# Substitutions in an antibody Fv modelled against a fucolectin-domain protein

The target was a fucolectin tachylectin-4 pentraxin-1 domain-containing protein from Euteleostomi, possibly represented here by a single domain.

Target sequence: NVAMRGKATQSTIYNEEGDNLGIAMNGIDGNHNSNYFLGSCTHTAIENNPWWRVDLLDVYRISRIVITNRSDKGSERLNGAEIRIGNSLNNNGNGNPKCGTVTSVKQTMEFQCNSMTGRYVNVYLPGNQKILHLCEVEVFGTLV

Starting Fv: VH: QVQLQESGPGLVKPSQTLSLTCSFSGFSFSLLHELLGWIRQPSGKGLEWLAYIDFIDDKYYNPSLKSRLTISKDTSKNQVSLKITSVTAADTAVYFCARDYEEYVDYWGQGTLVTVSS VL: DIQMTQSTSSLSASVGDRVTITCRASQRIYNGLAWYQQKPGKAVKLLIYYTNKLYSGVPSRFSGSGSGTDYTLTISSLQQEDFATYFCQQSYNDVVTFGQGTKLEIK

Co-folded model of the target and the binder:
């Protein structure tokens, strides 16, 4: 899992309840706990087109990506999310080539990325008034 | 102080629609992780969750009953309502209004008995 | 969906006894477990959330434990007011399920 060495960012952080639990680094901390309230998931605000991104710090040839979904609330919110891999930060990385789209949410979802190369991996949820939360994102690949 | 008060018809005939209303006070229902909804208990039996709604109108239904359930809210009246269509004797129960916060039910109403009988 | 089973429907104990009530899940619990107390004519009360956290105002004689599929509620020294029915509850992927309840009768 090459994501654990990276740096994560996200479009916003949900903080209306004052807890600031949902920081972007929770997506790559190696903690697969799927309960947001135990401090192991990311969480954006309610916003249009939210996204989360890991900078892998180098270019990797990526074979697969594994996403752990939130299981305490809102598990269906991830439906329609796009996994984007590439080297560009244009549109925050959301315009990079697509590895896959979430079409049927599960606790754990695996995406075969067919040796796509990139430094940035984005989870991008297009649409109005969306919420994005991820409890872990694992990236498996080899240094180019 | 959080309060939840159920209102229901008492008696409903089979095949009709059961309508329940919960009036809430003591909180503004404005936090994403607050859910309001309904749990029922047939006499001498366990608790069965029915539905929840949040302030952004996301709705969550018990999958075994989903086709018969409609939850809604009226924020101007501080009310959450549930409809159950095509009722039978199996729907006879005490119906509780409930608030779930952070995945546990911290407040329950006193419950209202609904009997389905000809 | 995860089914919750409380295999004991009723149990009897005396004031001062240590009482343990069990709850078993059909598969692994991810989000912790809650315990509730129900007395006739009274609102249901939350006792324990996230498996082992005591809800505000609940006496310290109540505790919860468990992992995997097996969970327990313990009352360390039973009091007269603890005569009630106890339910466990979990939620997973937006579906909430309760155990069938265990009625605690005081001898």
């Amino acid at each position: 899992n090459v994501a654990m060495r990276g740096k994560a960012t996200q479009s916003t952080i949900y903080n209306e309840e004052g807890d600031n639990l949902g920081i972007a680094m929770n997506g790559i901390d190696g903690n697969h706990n799927s309960n947001y309230f135990l401090g192991s998931c990311t969480h954006t605000a309610i916003e249009n087109n939210p996204w989360w991104r890991v900078d892998l710090l180098d270019v990797y040839r990526i074979s697969r990506i594994v996403i752990t979904n939130r299981s305490d609330k809102g598990s269906e919110r991830l439906n329609g999310a796009e996994i984007r891999i590439g080297n560009s930060l244009n549109n925050n990385g959301n315009g990079n080539p697509k590895c896959g789209t979430v079409t049927s949410v599960k606790q754990t979802m695996e995406f075969q990325c067919n040796s796509m190369t990139g430094r940035y991996v984005n989870v991008y949820l297009p649409g109005n008034q969306k919420i994005l939360h991820l409890c872990e994102v694992e990236v498996f690949g080899t240094l180019v | 102080q959080v309060q939840l008060q159920e209102s229901g018809p008492g008696l409903v005939k089979p095949s009709q629609t059961l309508s329940l209303t919960c009036s809430f006070s003591g909180f503004s229902f404005s936090l994403l992780h607050e859910l309001l909804g309904w749990i029922r208990q047939p006499s001498g039996k366990g608790l069965e969750w029915l539905a929840y709604i949040d302030f952004i109108d996301d709705k969550y239904y018990n999958p075994s009953l989903k086709s018969r359930l409609t939850i809604s809210k009226d924020t101007s009246k501080n009310q959450v309502s549930l409809k159950i269509t095509s009722v039978t004797a199996a729907d006879t129960a005490v119906y509780f209004c409930a608030r779930d916060y952070e995945e546990y039910v911290d407040y329950w109403g006193q419950g209202t008995l609904v009997t389905v009988s000809s | 969906d995860i089914q919750m089973t409380q295999s004991t429907s009723s149990l009897s104990a005396s004031v001062g006894d240590r009482v343990t009530i069990t709850c078993r899940a059909s598969q692994r619990i991810y989000n912790g477990l809650a315990w509730y107390q129900q007395k006739p004519g009274k609102a249901v009360k939350l006792l324990i959330y996230y498996t082992n956290k005591l809800y505000s105002g609940v006496p310290s004689r109540f505790s919860g434990s468990g992992s995997g599929t097996d969970y327990t509620l313990t009352i360390s020294s039973l009091q007269q007011e603890d005569f009630a029915t106890y339910f466990c509850q979990q939620s997973y992927n937006d579906v909430v399920t309760f155990g069938q309840g265990t009625k605690l009768e005081i001898k």

The target site consisted mostly of loops. It included acidic residues (E16, E17, D19), aromatic residues (Y14, Y36, F37) and a mixed-charge stretch containing S71, D72, K73 and the helical R77. Numbering runs sequentially along each chain rather than following an antibody scheme. All structures and binding effects came from computer models, and none was measured. Each round altered the best design so far, called the reference.

Round 1. Heavy-chain D54Y replaced a CDR-H2 aspartate that formed salt bridges with target K73 and R77. Following this substitution, the Fv was predicted to bind much more weakly, and the starting design remained the reference. The variant could not be placed reliably on the target. Trading a complementary charge for a bulky ring was a plausible cause.

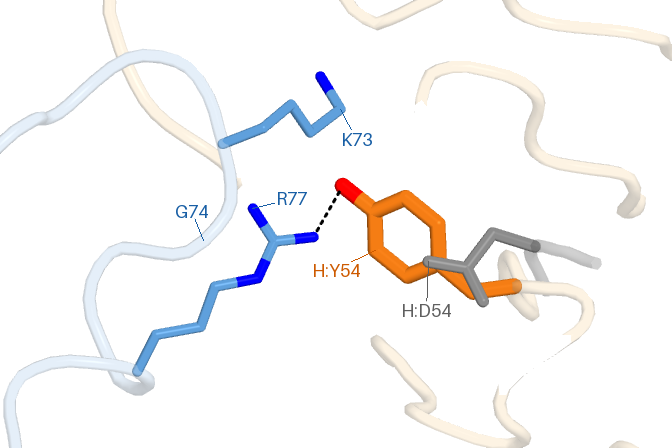
Heavy-chain D54Y, with the old side chain in gray, the new one in orange, and target K73, G74 and R77 in blue. Throughout, dashed lines are the polar contacts of just the one model drawn; some don't hold up in repeat predictions, and the text doesn't count them.

Round 2. Light-chain N93P altered a CDR-L3 residue whose backbone hydrogen-bonded to that of target S71. It made predicted binding weaker and was dropped. Proline only grazed S71, and light-chain N31 lost hydrogen bonds to target N35 and S71. Proline's rigid ring and missing amide hydrogen probably disturbed the backbone pairing.

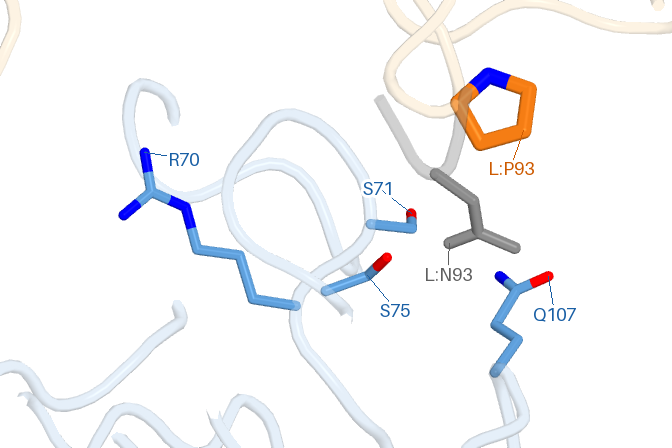
Light-chain N93P with target R70, S71, S75 and Q107.

Round 3. Heavy-chain E103N + light-chain D94N removed two negative charges. E103, in CDR-H3, had rested against target F37 and the like-charged D72, while D94 had touched target K73 and hydrogen-bonded to G74 and S75. Against the reference, this variant was predicted to be the stronger binder, and both substitutions were carried forward. N103 hydrogen-bonded to target K73, and N94 kept most of the aspartate's contacts. Relief of repulsion near D72 was a likely explanation, although this round could not separate the two substitutions.

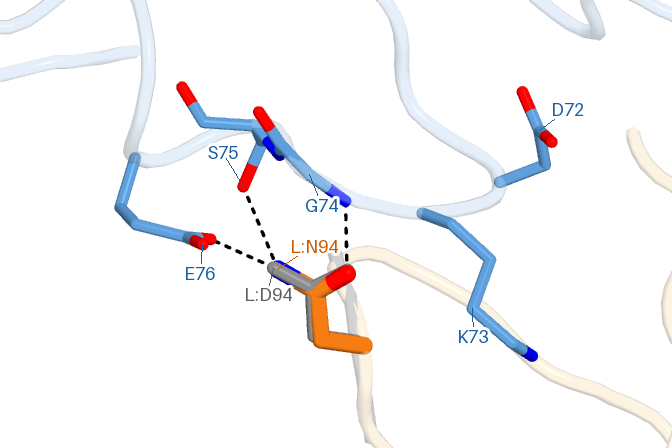
Light-chain D94N with target D72, K73, G74, S75 and E76.

Round 4. Heavy-chain E102I + light-chain N93Q changed a CDR-H3 glutamate lying against target F37 and an asparagine bonded to target S71 and S75. Calculations indicated that the pair strongly disfavored complex formation, so neither was kept. I102 still met F37 and Q93 retained the backbone bond to S71, but the S75 bond disappeared, as did one from heavy-chain L32 to target E17. These modest changes did not explain so large a loss.

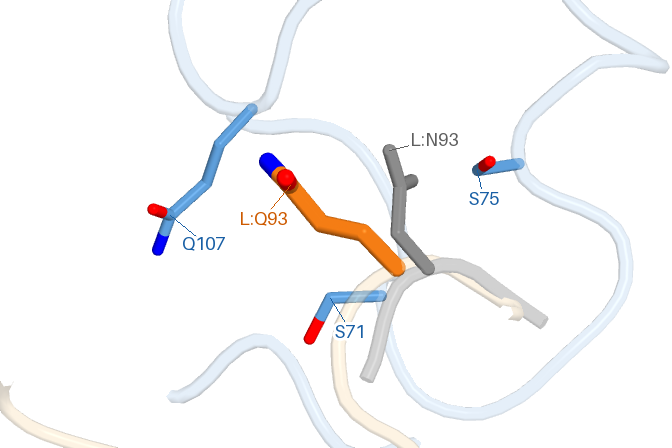
Light-chain N93Q with target S71, S75 and Q107.

Round 5. Heavy-chain L32N replaced a CDR-H1 leucine that nestled against target Y14 and I131 and made backbone hydrogen bonds to Y14 and E17. Modelling flagged a possible affinity loss, and the reference stood. Asparagine instead met target Y36 and F37 and bonded to H43 and R70, while its loop neighbors changed contacts. Leucine's nonpolar packing probably held the loop in a more favorable position.

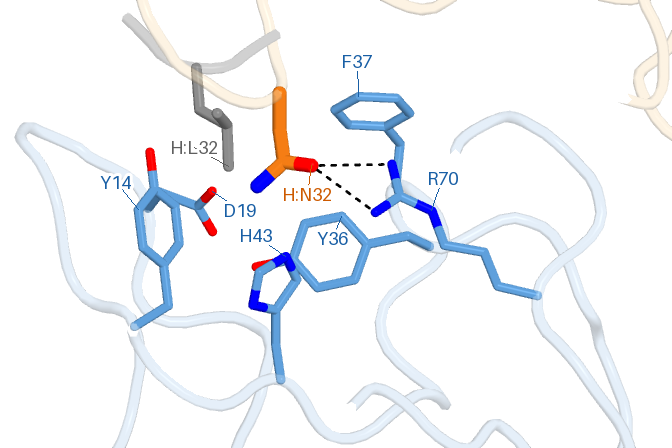
Heavy-chain L32N, with the old binder overlaid on the new pose, beside target Y14, Y36, F37, H43 and R70.

Round 6. Light-chain Y30F removed the hydroxyl from a CDR-L1 tyrosine that brushed target N33, S34 and N35. The computed interface was about as favorable as that of the reference, which was retained. Phenylalanine made no persistent contact, suggesting that the hydroxyl had contributed little.

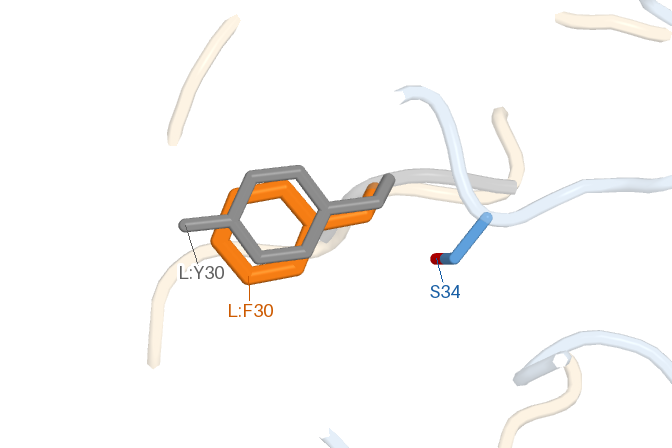
Light-chain Y30F with target S34.

Round 7. Heavy-chain N103D put an acid in place of the amide that hydrogen-bonded to target K73. After this change, the Fv was expected to bind more weakly, so asparagine stayed. Aspartate formed a salt bridge with K73 but, like the original glutamate, lay against target F37 and D72. Repulsion from D72 apparently outweighed the new ion pair.

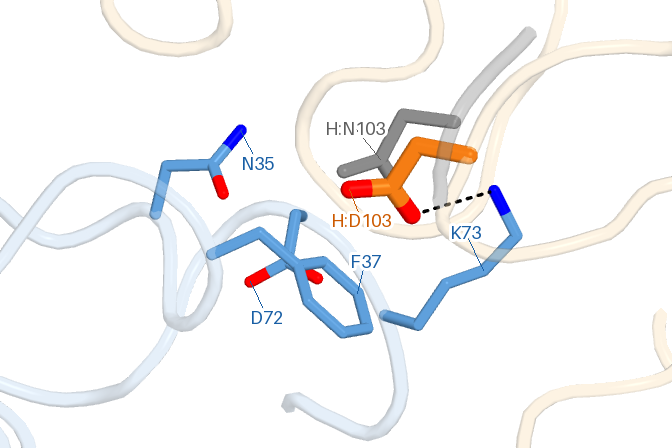
Heavy-chain N103D with target N35, F37, D72 and K73.

Round 8. Heavy-chain H33I + light-chain N31Y altered the first CDR of each chain. H33 had sat among target Y14, Y36 and F37 and hydrogen-bonded to E17, H43 and R70; N31 had bonded to target N35 and S71. The pair made predicted binding far weaker and was discarded. Modelling gave no dependable arrangement of the complex. Lost polar contacts at either position, or both, may have been responsible.

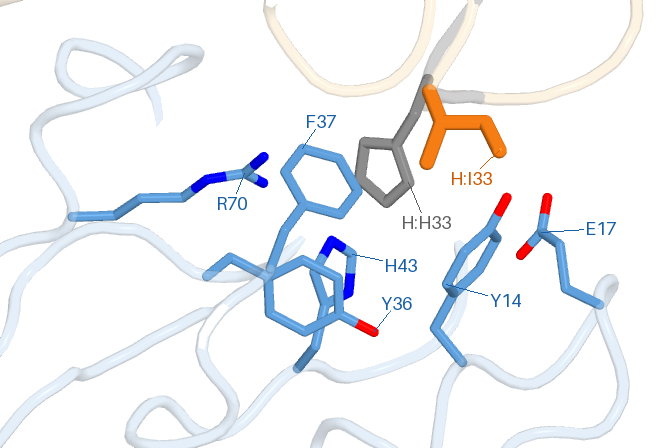
Heavy-chain H33I with target Y14, E17, Y36, F37, H43 and R70.

Round 9. Light-chain Y30N put a small amide where tyrosine skimmed target N33, S34 and N35. The variant was predicted to bind about as well as the reference and was not adopted. Asparagine made similarly light contact, although heavy-chain H33 and Y101 lost some interactions. An aromatic ring seemed unnecessary here.

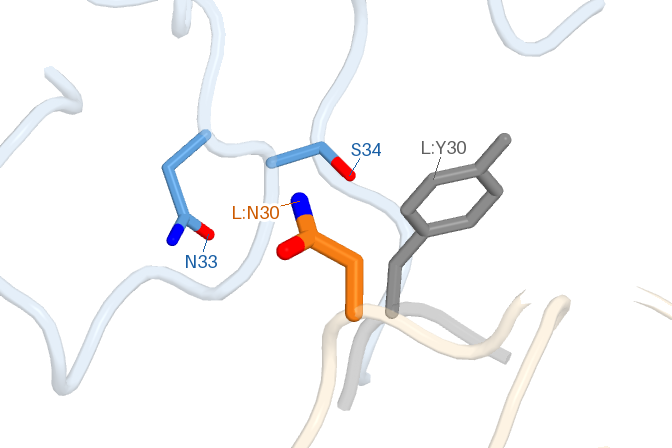
Light-chain Y30N with target N33 and S34.

Round 10. Heavy-chain L31P replaced a CDR-H1 leucine resting on target E17. In the calculations it disfavored complex formation, and leucine was kept. Proline touched target E16 instead, and heavy-chain L32 and H33 lost their hydrogen bonds to E17. The constrained backbone probably reshaped the loop.

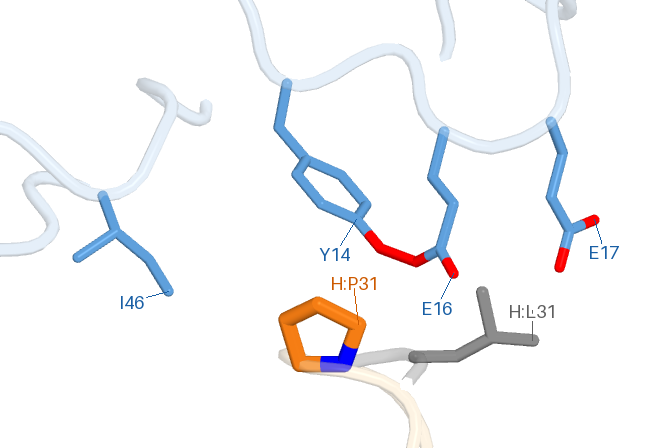
Heavy-chain L31P with target Y14, E16, E17 and I46.

Round 11. Heavy-chain F55M changed a CDR-H2 phenylalanine in glancing contact with target I46. The prediction pointed to little effect on affinity, and the reference was unchanged. Methionine touched I46 just as lightly, so either nonpolar side chain appeared adequate.

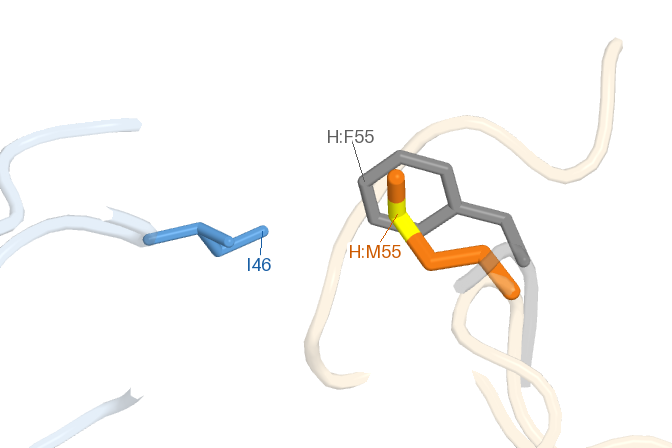
Heavy-chain F55M with target I46.

Round 12. Light-chain N31R + Y50F changed the asparagine bonded to target N35 and S71 and a CDR-L2 tyrosine lying against target L38. The modelled interface was less favorable than the reference's, and both were set aside. F50 contacted target F37 and L38, whereas R31 merely brushed L38. Heavy-chain E102 also came near the like-charged target D19. Losing the asparagine's bonds may have mattered, but neither substitution was tested alone.

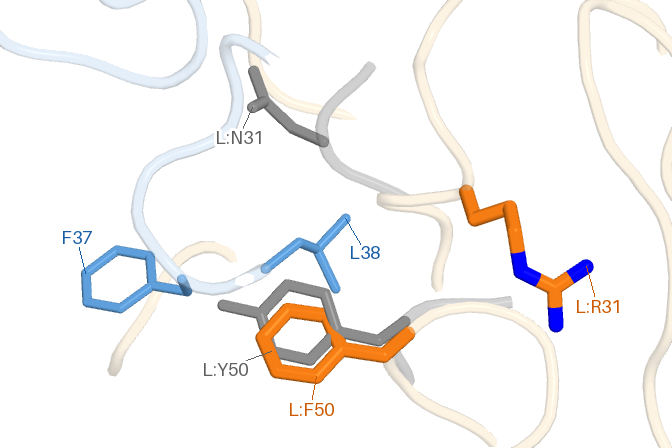
Light-chain N31R + Y50F, with the old binder overlaid on the new pose, beside target F37 and L38.

Round 13. Heavy-chain E102R reversed the charge of the residue lying against target F37. With this substitution, the Fv was predicted to bind more strongly and became the reference. Arginine kept the F37 contact, formed salt bridges with target E16 and D19, and hydrogen-bonded to the E16 backbone. CDR-H1 contacts also shifted from target E17 toward E16. A long, positive side chain probably suited this acidic patch better than another acid.

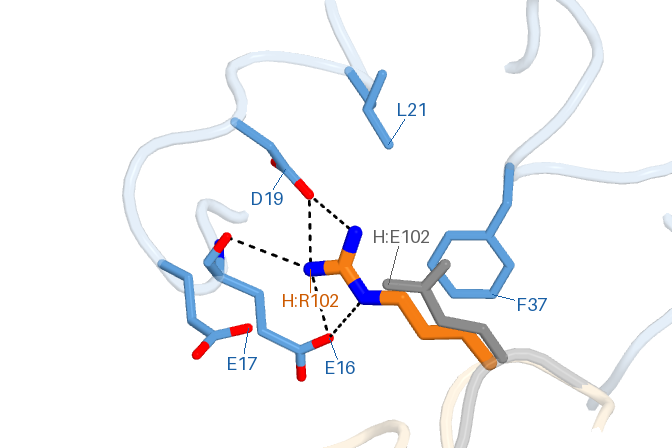
Heavy-chain E102R with target E16, E17, D19, L21 and F37.

Round 14. Light-chain N31H replaced the amide that hydrogen-bonded to target N35 and S71 and touched D72. It weakened computed binding and was not kept. Histidine retained only packing against N35, and heavy-chain N103 lost a bond to that same residue. The larger ring seemingly could not reproduce the amide's hydrogen-bond geometry.

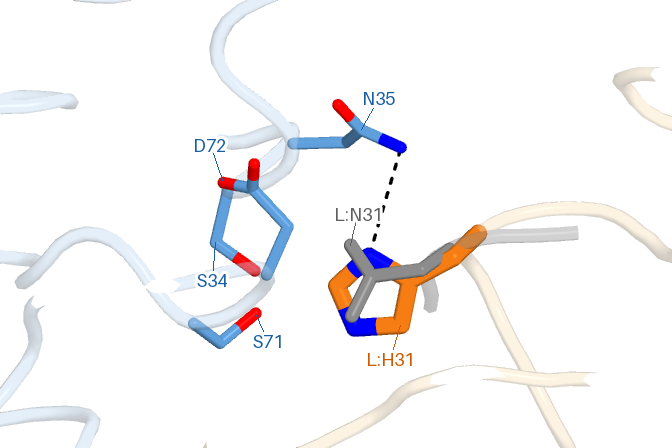
Light-chain N31H with target S34, N35, S71 and D72.

Round 15. Light-chain N94D restored the starting aspartate where asparagine touched target K73 and paired with the D72 backbone. Compared with the reference, this was predicted to be the stronger binder, and it was carried forward. D94 stayed against K73 but paired with the target S71 backbone. K73 exchanged its salt bridge with heavy-chain D54 for one with heavy-chain D100, and heavy-chain Y60 bonded to the target G74 backbone. The gain may have reflected this rearrangement, and it suggested that heavy-chain E103N had supplied the benefit in round 3, though the background had since changed.

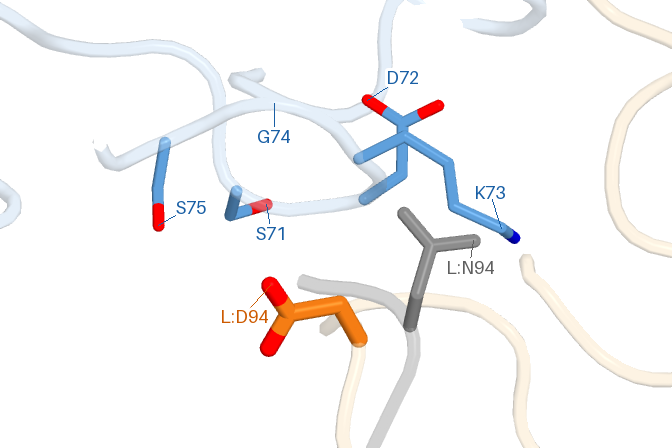
Light-chain N94D with target S71, D72, K73, G74 and S75.

Round 16. Light-chain N93H altered a residue that now only grazed target S71 and D72. Calculations indicated a roughly neutral effect on complex formation, and the reference was retained. Histidine made the same faint contacts, while heavy-chain H33 lost hydrogen bonds to target E16 and H43 but packed against the latter. The side chain at light-chain position 93 appeared to contribute little in this pose.

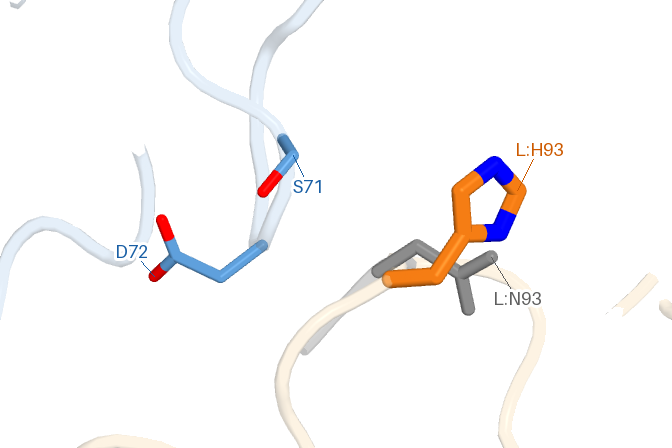
Light-chain N93H with target S71 and D72.

The best design was that of round 15. It differed from the start by heavy-chain E102R + E103N, had a confidently modelled interface, and was predicted to bind far better.

Final Fv: VH: QVQLQESGPGLVKPSQTLSLTCSFSGFSFSLLHELLGWIRQPSGKGLEWLAYIDFIDDKYYNPSLKSRLTISKDTSKNQVSLKITSVTAADTAVYFCARDYRNYVDYWGQGTLVTVSS VL: DIQMTQSTSSLSASVGDRVTITCRASQRIYNGLAWYQQKPGKAVKLLIYYTNKLYSGVPSRFSGSGSGTDYTLTISSLQQEDFATYFCQQSYNDVVTFGQGTKLEIK

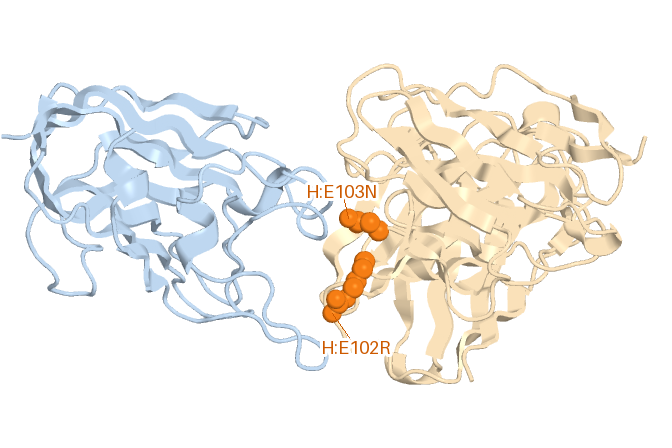
The final complex, with the target in pale blue, the binder in pale orange, and side chains that differ from the start as orange spheres.

Overall, the predictions favored a CDR-H3 matched to local charge: arginine at heavy-chain 102 facing target E16 and D19, and a neutral amide at heavy-chain 103 beside target D72 and K73. They favored aspartate at heavy-chain 54, by target R77, and at light-chain 94, by target K73. Heavy-chain D58 and D100 supplied further salt bridges but were never varied.

In CDR-H1, the models preferred leucines at heavy-chain 31 and 32, with H33 seated among the target's aromatic residues, although that histidine was only replaced as part of a pair. Asparagine was preferred at light-chain 31, even though it was not a main contact in the final model. Light-chain 30 and heavy-chain 55 tolerated the alternatives tried. The predictions argued against acids at heavy-chain 102 and 103, proline at heavy-chain 31 or light-chain 93, bulkier residues at heavy-chain 54 or light-chain 31, and the combination of heavy-chain E102I + light-chain N93Q.